Mutations in an antibody Fv modelled against a ParB/Sulfiredoxin domain-containing protein

Target, from Actinomycetota: MAVKWLDDPEDHDYDAAADYLSMLAEEATVTATVNALKSAKPVYREAKDILRAARLALLPPDNPHVRSDVNKIGHGKKLSPILLVRGTPADALQIADGYHRVCASYLTDEDTAIPCRLVSWVPKA

Starting Fv: VH: QVQLVETGGGLVQPGGSLRLSCEASEITFSSRRMTWVRQAPGKGLEWVSLISSDGYEFLSDSLKGRFTVSRDNSKNTMNLEMNSLRAGDTAVYYCARKDRPEDFILDVWGQGTTVTVSS VL: AIQLTQSPSSLSASVGDRVTITCQATHDLLFSRNWYQQKPGKAPKLLIYDIDTLHTGVPSRFSGSGFGTTFTFTISSLQPEDIATYFCHQRYLPQSIFGPGTKVEIK

Here is the predicted structure of the unmutated complex.
């Protein structure tokens, strides 16, 4: 079965992204970057490229969150698009929300194009 | 027409080791996940392993620690390293894969290579 | 662990008969559920994938259906070349799980 995706992230996905990004940057920067994510147009990336750019491993299929997403895919339920934040070329890509969904998508179909919102960090003035 | 050919089967004593290879006839091998399936004489089909196009290895729980799977995309090959072989590992070993990008089925199979473990 | 059962384990029928094989899964998974044919000394051959879709070149006398944890395979009019063992299959990533097989013979 092909992986099915919502057209837009849900409100709680942006909240999760903010929580994650707050570990990396100050509140003003996080707020501006999440607002940029809300305004971003979709782009499509393969799971293997996202993982490589983020320098993250494929989580195993017995990870409870990965298994949950695999089960959603198997029941034909739609997944939320992935929220990505890039830094400088030397920095790893940040998966602000959706790491487990990326892993579940790879396990389902290695070649699936994943809908993402991708922005750079929004710097302070 | 896509073809898969298994090699490396043979007679081995218990506790021995063998290396099986699966070679694909097509140049797009590197874009496909590959699977090993075995069949003991007179028995059904048993999944052995899956390897992703990027080389992520997945093995049957009963075979972890004794078998490993790998691939060399430059040679269009997948390998199965079998160690600590037992009589219960006697089987025909097939490699298989999907033919089309959208499908998650095993629609291309090799002819199989026979492994016999006996003293 | 996820397991499949098949019934019957074997059957004998006449040419032209309708044959039905049932596969039962331990879990209701909407993943790829498939049917394979294997003739003696040969590799398995895919017949039906995703419950009811015929693979390329498979005769229309073969069909599949399924609901819940049960899926079935039917040969509408058995032919001499259909003598084989039939395996059901279900994917539970990363595993491929096969049923024990049903041997089909001509009376």
């Amino acid at each position: 079965m092909a992986v099915k995706w919502l057209d837009d992230p849900e409100d709680h996905d942006y909240d999760a992204a903010a929580d994650y990004l707050s570990m990396l940057a100050e509140e003003a920067t996080v707020t501006a970057t999440v607002n940029a994510l809300k305004s971003a147009k979709p782009v499509y990336r393969e799971a293997k490229d996202i993982l490589r750019a983020a320098r993250l491993a494929l989580l195993p299929p017995d990870n409870p969150h990965v298994r949950s997403d695999v089960n959603k895919i198997g029941h034909g339920k739609k997944l939320s698009p992935i929220l990505l934040v890039r830094g400088t070329p030397a920095d790893a890509l940040q998966i602000a929300d959706g790491y487990h969904r990326v892993c579940a998508s790879y396990l389902t179909d290695e070649d699936t194009a994943i809908p993402c919102r991708l922005v750079s960090w929004v710097p302070k003035a | 027409q896509v073809q898969l050919v298994e090699t490396g089967g043979g007679l081995v004593q218990p506790g021995g080791s063998l290396r099986l290879s699966c070679e694909a006839s097509e140049i797009t091998f590197s874009s496909r996940r590959m699977t090993w399936v075995r069949q003991a004489p007179g028995k059904g089909l048993e999944w052995v392993s899956l390897i992703s196009s990027d080389g992520y290895e997945f093995l049957s729980d009963s075979l972890k620690g004794r078998f490993t799977v790998s691939r060399d995309n430059s040679k269009n090959t997948m390998n199965l390293e079998m160690n600590s072989l037992r009589a219960g590992d006697t089987a025909v070993y097939y490699c298989a894969r999907k033919d089309r990008p959208e499908d998650f089925i095993l629609d291309v199979w090799g002819q199989g290579t026979t492994v016999t473990v006996s003293s | 662990a996820i397991q499949l059962t098949q019934s019957p384990s074997s059957l004998s029928a006449s040419v032209g008969d309708r044959v039905t094989i049932t596969c039962q899964a331990t879990h209701d998974l909407l993943f790829s559920r498939n049917w394979y044919q294997q003739k003696p000394g040969k590799a398995p051959k895919l017949l039906i994938y995703d419950i009811d879709t015929l693979h390329t070149g498979v005769p229309s006398r073969f069909s599949g259906s399924g609901f819940g944890t049960t899926f079935t395979f039917t040969i509408s009019s058995l032919q001499p070349e259909d003598i084989a063992t039939y395996f059901c299959h279900q994917r539970y990533l990363p595993q491929s799980i096969f049923g024990p097989g049903t041997k089909v013979e001509i009376k």

The site comprised target helix residues K48, R67, V70, N71, I73–H75 and Y106–T108, and loop residues M1, A2, L58, P61 and D109–D111. Binder residues are marked HC (heavy chain) or LC (light chain), numbered sequentially along each chain; unmarked residues are the target's. All structures and outcomes were computed, and no binding was measured. Each variant was built on and compared with the template, the best design so far.

HC D54S shortened a CDR-H2 aspartate that lay against K48 and hydrogen-bonded to Y106. The variant was predicted to be a much weaker binder than the template. It could not be placed reliably on the target; serine perhaps lacked the reach or charge this spot needed.

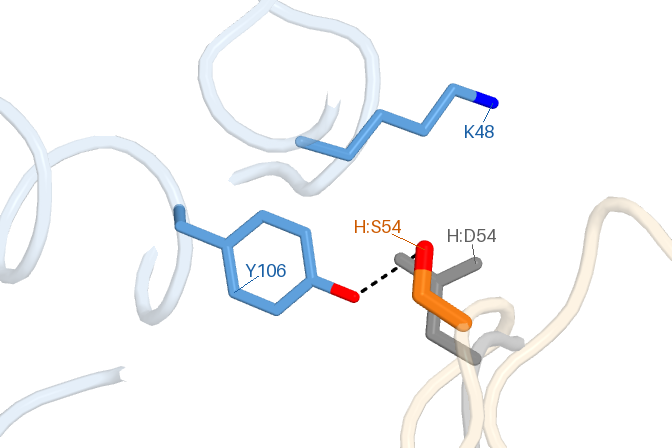
HC D54S beside target K48 and Y106, with the old side chain gray, the new one orange and target residues blue. Here and below, any dashes link polar atoms that lie close in one sampled model; some don't hold up in repeat predictions, and the text doesn't count them.

HC S53T+G55S changed a serine hydrogen-bonded to E110 and a nearby glycine without lasting contacts. The pair improved predicted binding and became the template. HC T53 kept the bonds and added packing against E110, plausibly through its methyl group, while HC S55 stayed off the target. Their contributions were not separated.

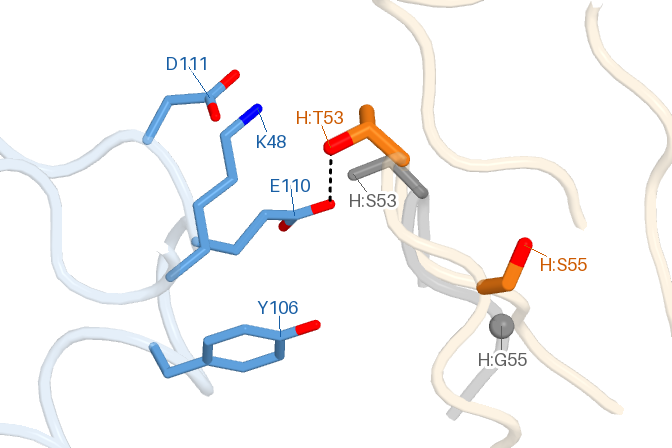
HC S53T+G55S near target K48, Y106, E110 and D111.

HC D103S replaced a CDR-H3 aspartate that grazed T108 and D109. With it, the modelled binder held the target more tightly, and it was carried forward. Serine made no persistent contact, but neighbouring HC F104 settled against T108. Removing a negative charge near D109 may have eased repulsion.

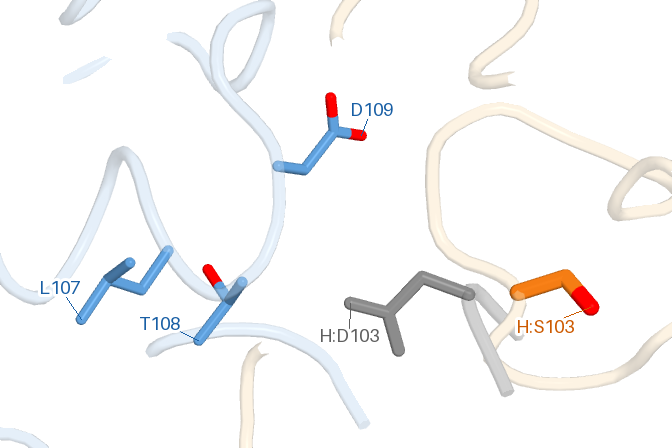
HC D103S near target L107, T108 and D109.

LC L30N made polar a CDR-L1 leucine resting on N71, G74 and H75. The predicted hold was looser. Asparagine traded that packing for a backbone hydrogen bond with G74, and HC F104 left M1 and T108. New hydrogen bonds from LC D28 and LC R91 apparently did not compensate.

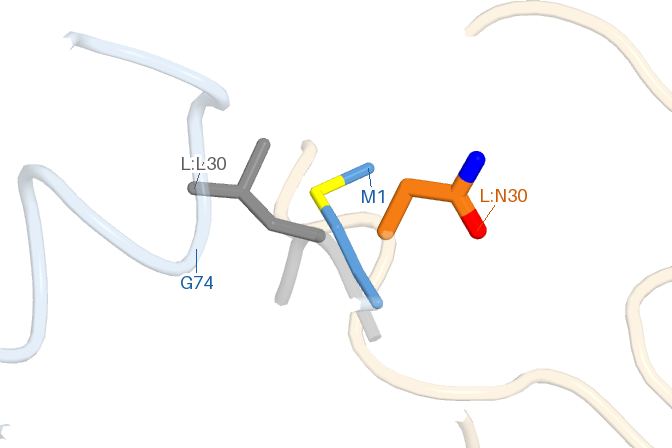
LC L30N near target M1 and G74, with the old binder overlaid on the new pose.

LC Y92F removed the hydroxyl from a CDR-L3 tyrosine lying against R67. This left predicted affinity lower. Phenylalanine still lay against R67, so the contacts did not explain the drop.

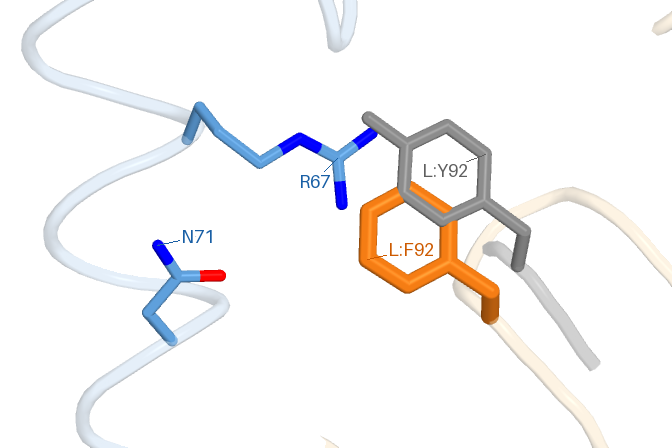
LC Y92F beside target R67 and N71.

LC T53N altered a CDR-L2 threonine with no lasting target contact. The variant was predicted to be a much stronger binder and became the template. Asparagine also stayed off the target. Elsewhere, HC T53 gained a hydrogen bond to K48, HC K98 a salt bridge with D109, and LC L93 packing on L107, while HC F104 left M1 and T108. The benefit was presumably indirect, by an unclear route.

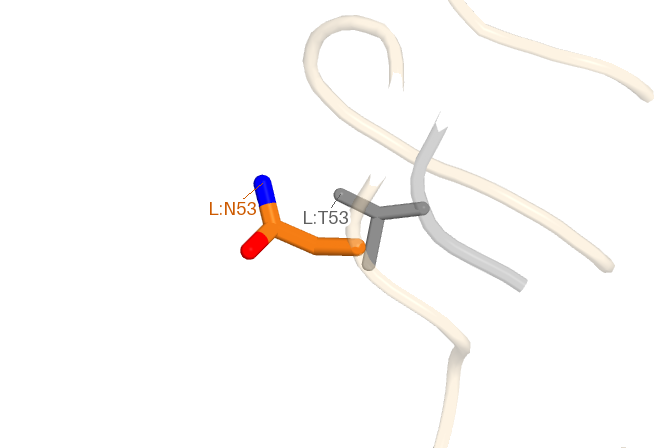
LC T53N, with no target residue near enough to draw.

HC Y56F+S103F changed a tyrosine resting on L58 and Y106 and a serine that brushed M1. The pair greatly worsened predicted binding. Both phenylalanines kept similar contacts, but the HC T53 bond to K48 and the HC K98 salt bridge disappeared. Neither mutation could be blamed individually.

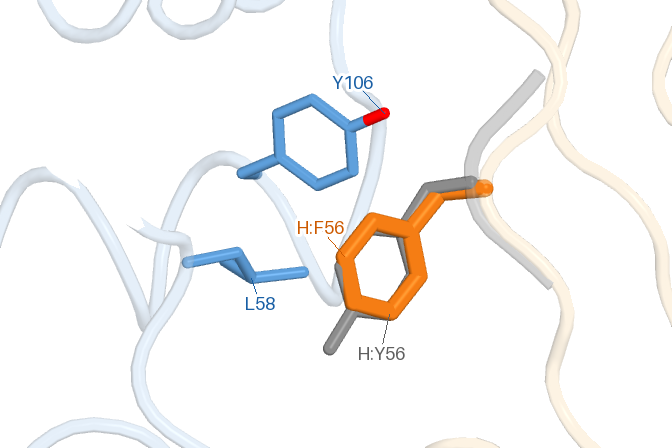
HC Y56F beside target L58 and Y106.

HC T53K lengthened a threonine that hydrogen-bonded to K48, E110 and D111. With it, the modelled binder held on far less tightly. Lysine formed a salt bridge with D111 but brought positive charge close to K48, and HC R33 lost its bond to the Y106 backbone. A small hydroxyl side chain probably suited this mixture of charges better.

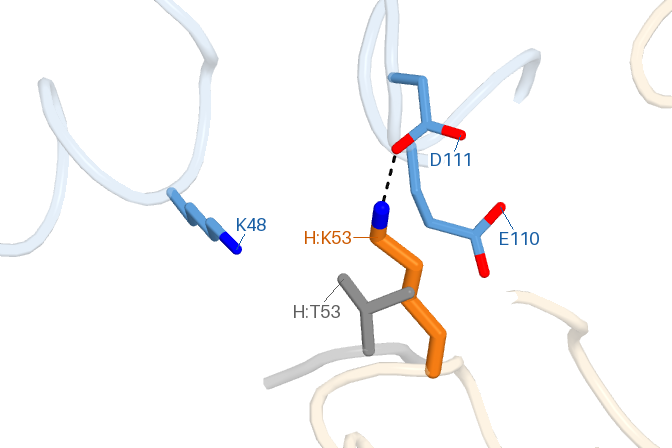
HC T53K among target K48, E110 and D111.

LC L30V+Y92L shrank the leucine on N71, G74 and H75 and replaced the tyrosine on R67. The predicted hold was much looser. Valine no longer reached N71, and the new leucine lost steady contact with R67. Either loss of packing could have contributed.

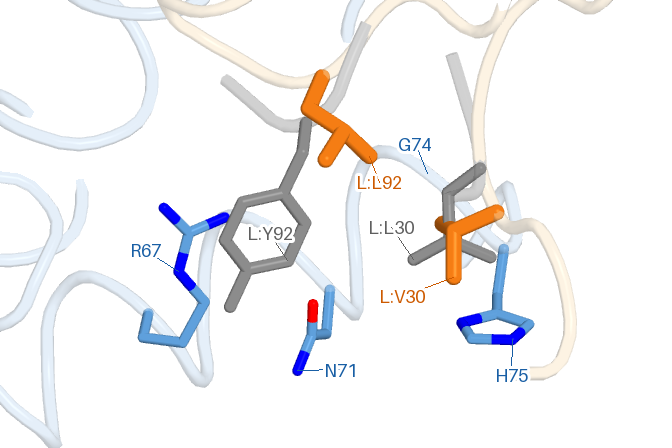
LC L30V+Y92L near target R67, N71, G74 and H75.

HC F58Y added a hydroxyl to a CDR-H2 ring nestled against L58, Y106 and L107. This left computed affinity far lower. Tyrosine kept L107 and touched P61 but lost L58 and Y106, and HC D54 stopped packing on Y106. The largely nonpolar patch seemed to accommodate the hydroxyl poorly.

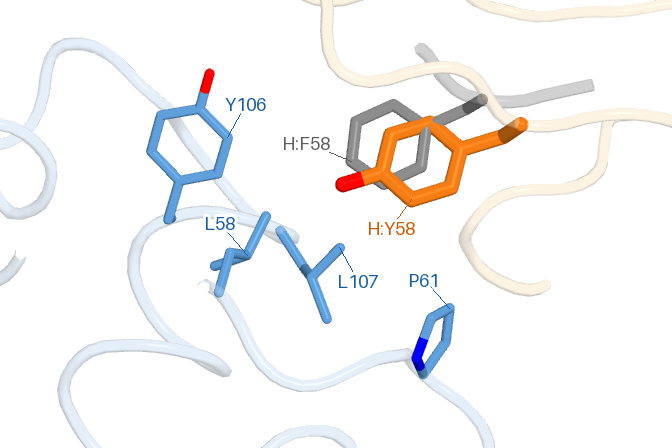
HC F58Y near target L58, P61, Y106 and L107.

LC L93Q replaced a CDR-L3 leucine that contacted V70, L107 and T108 and hydrogen-bonded to R67 through its backbone. The variant was predicted to be a much weaker binder. No dependable pose emerged, possibly because a polar amide was ill-suited to V70 and L107.

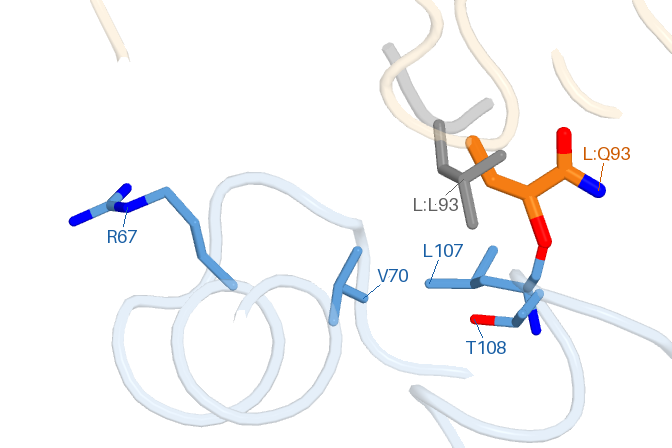
LC L93Q near target R67, V70, L107 and T108.

HC R33G+F58W changed a CDR-H1 arginine, salt-bridged to E110 and hydrogen-bonded to the Y106 and L107 backbone, and the ring on L58, Y106 and L107. Together they sharply worsened predicted binding. Glycine only grazed E110, whereas tryptophan kept the ring's contacts and added P61. Losing the arginine's bonds was a plausible cause, although tryptophan was never tested alone.

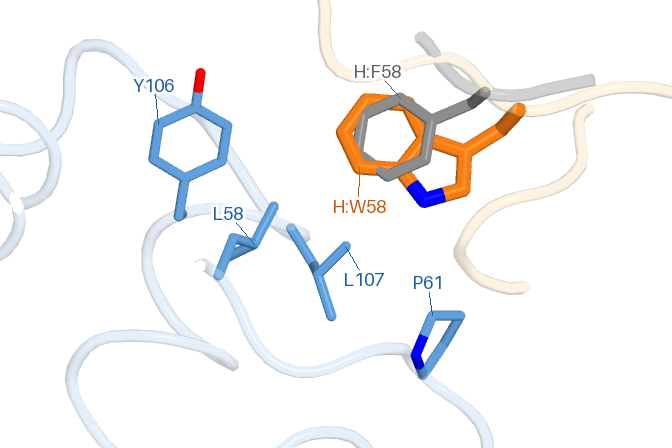
HC F58W beside target L58, P61, Y106 and L107.

HC K98R+LC L30I exchanged the CDR-H3 lysine paired with D109 and the leucine on N71, G74 and H75. With both, the modelled binder held on far less tightly. Arginine kept the salt bridge, but isoleucine merely brushed G74 and LC F31 lost V70. Leucine's shape may have mattered, though the arginine's effect could not be separated.

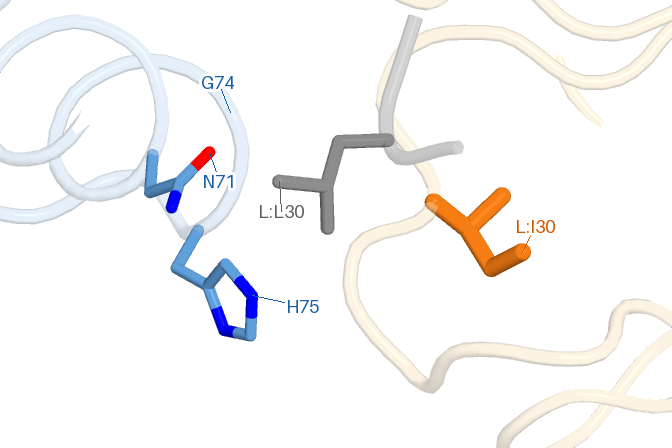
LC L30I near target N71, G74 and H75.

HC E102R reversed the charge of a CDR-H3 glutamate that lay on A2 and shared a backbone hydrogen bond with M1. The predicted hold was much looser. Arginine lost both contacts and only skimmed D109, suggesting that nearby acidic residues could not make up for releasing the start of the target chain.

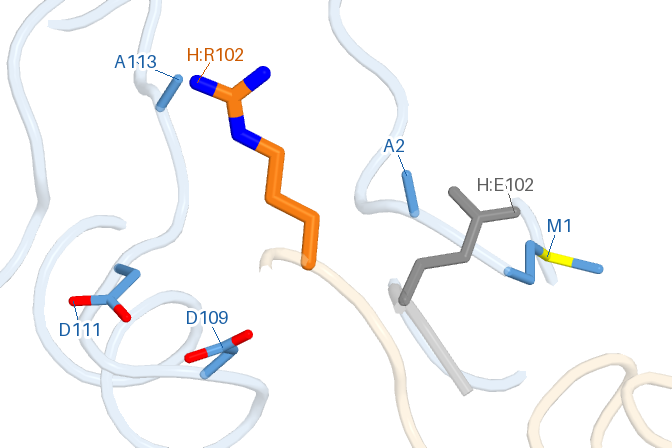
HC E102R near target M1, A2, D109 and D111.

LC F31Q removed a CDR-L1 ring that covered M1, V70, I73 and G74. This left predicted affinity far lower. Glutamine retained only G74, and the binder's links from HC T53 to K48 and HC K98 to D109 were lost. This hydrophobic surface probably needed a broad nonpolar partner.

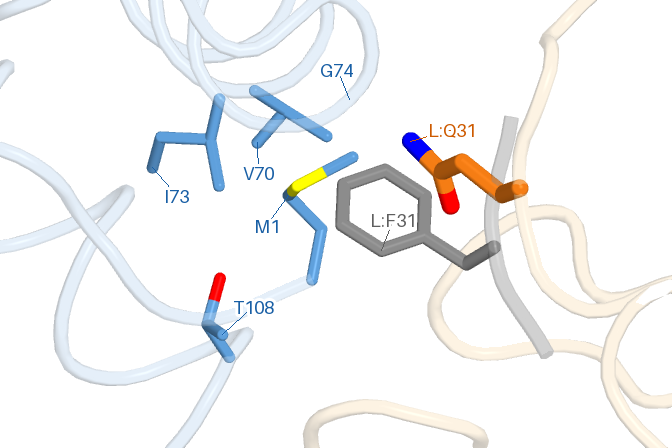
LC F31Q near target M1, V70, I73 and G74.

HC R33H replaced the arginine that bridged E110 and the Y106 and L107 backbone. The variant was predicted to be a much weaker binder. Its placement on the target was uncertain. Histidine, shorter and mostly neutral, probably could not reproduce those bonds, a limitation shared with glycine.

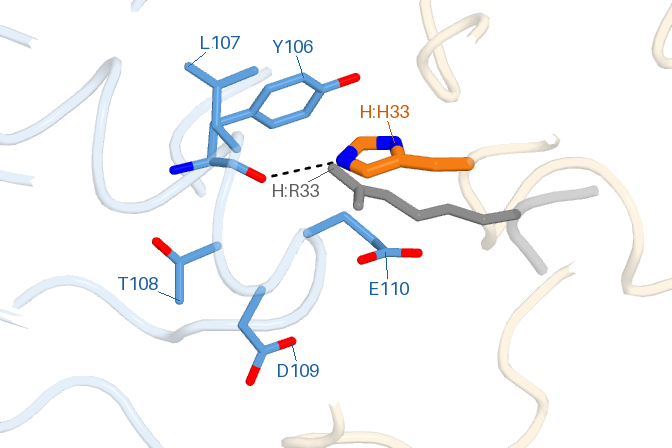
HC R33H beside target Y106 through E110.

HC D54L+Y56F changed the aspartate that touched K48 and hydrogen-bonded to Y106, close to like-charged E110, and the tyrosine on L58 and Y106. The pair greatly worsened predicted binding and gave no reliable pose. Leucine, like serine earlier, removed the carboxylate, which may have mattered, but HC Y56F could also have contributed.

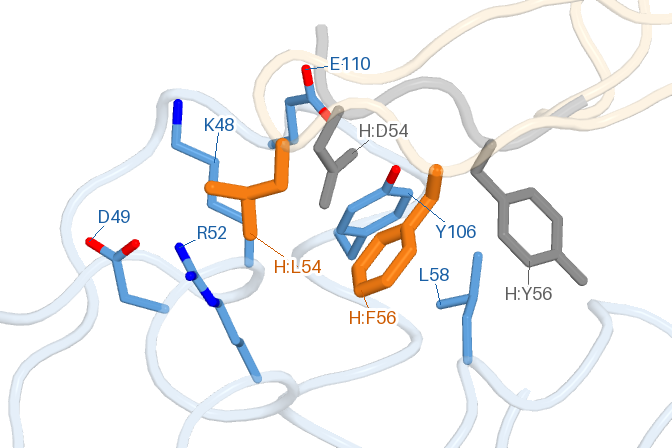
HC D54L+Y56F near target K48, L58, Y106 and E110.

The best design carried HC S53T+G55S+D103S and LC T53N. It had a confidently modelled interface and was predicted to bind far better than the starting Fv.

Final Fv: VH: QVQLVETGGGLVQPGGSLRLSCEASEITFSSRRMTWVRQAPGKGLEWVSLISTDSYEFLSDSLKGRFTVSRDNSKNTMNLEMNSLRAGDTAVYYCARKDRPESFILDVWGQGTTVTVSS VL: AIQLTQSPSSLSASVGDRVTITCQATHDLLFSRNWYQQKPGKAPKLLIYDIDNLHTGVPSRFSGSGFGTTFTFTISSLQPEDIATYFCHQRYLPQSIFGPGTKVEIK

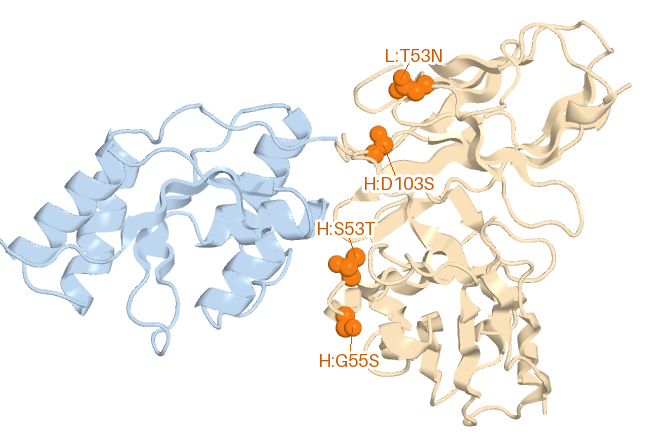
The final complex, with the target pale blue, the binder pale orange and side chains differing from the start as orange spheres.

The predictions favored precise polar partners around target K48 and Y106–D111: arginine at HC 33 for E110 and the neighbouring backbone, a small hydroxyl side chain at HC 53, and aspartate at HC 54. HC K98 paired with D109, and HC E102 held M1 and A2. Away from direct contact, serine was preferred to aspartate at HC 103, and asparagine to threonine at LC 53.

For packing, they favored phenylalanine at HC 58 against L58, Y106 and L107, with HC Y56 alongside; leucine at LC 30 and phenylalanine at LC 31 on the V70–H75 helix; tyrosine at LC 92 against R67; and leucine at LC 93 between V70 and L107. They argued against polar groups on these hydrophobic patches, positive charge at HC 53 or HC 102, and assuming that similar side chains were interchangeable, since adding a hydroxyl at HC 58 and removing one at LC 92 each lowered predicted affinity.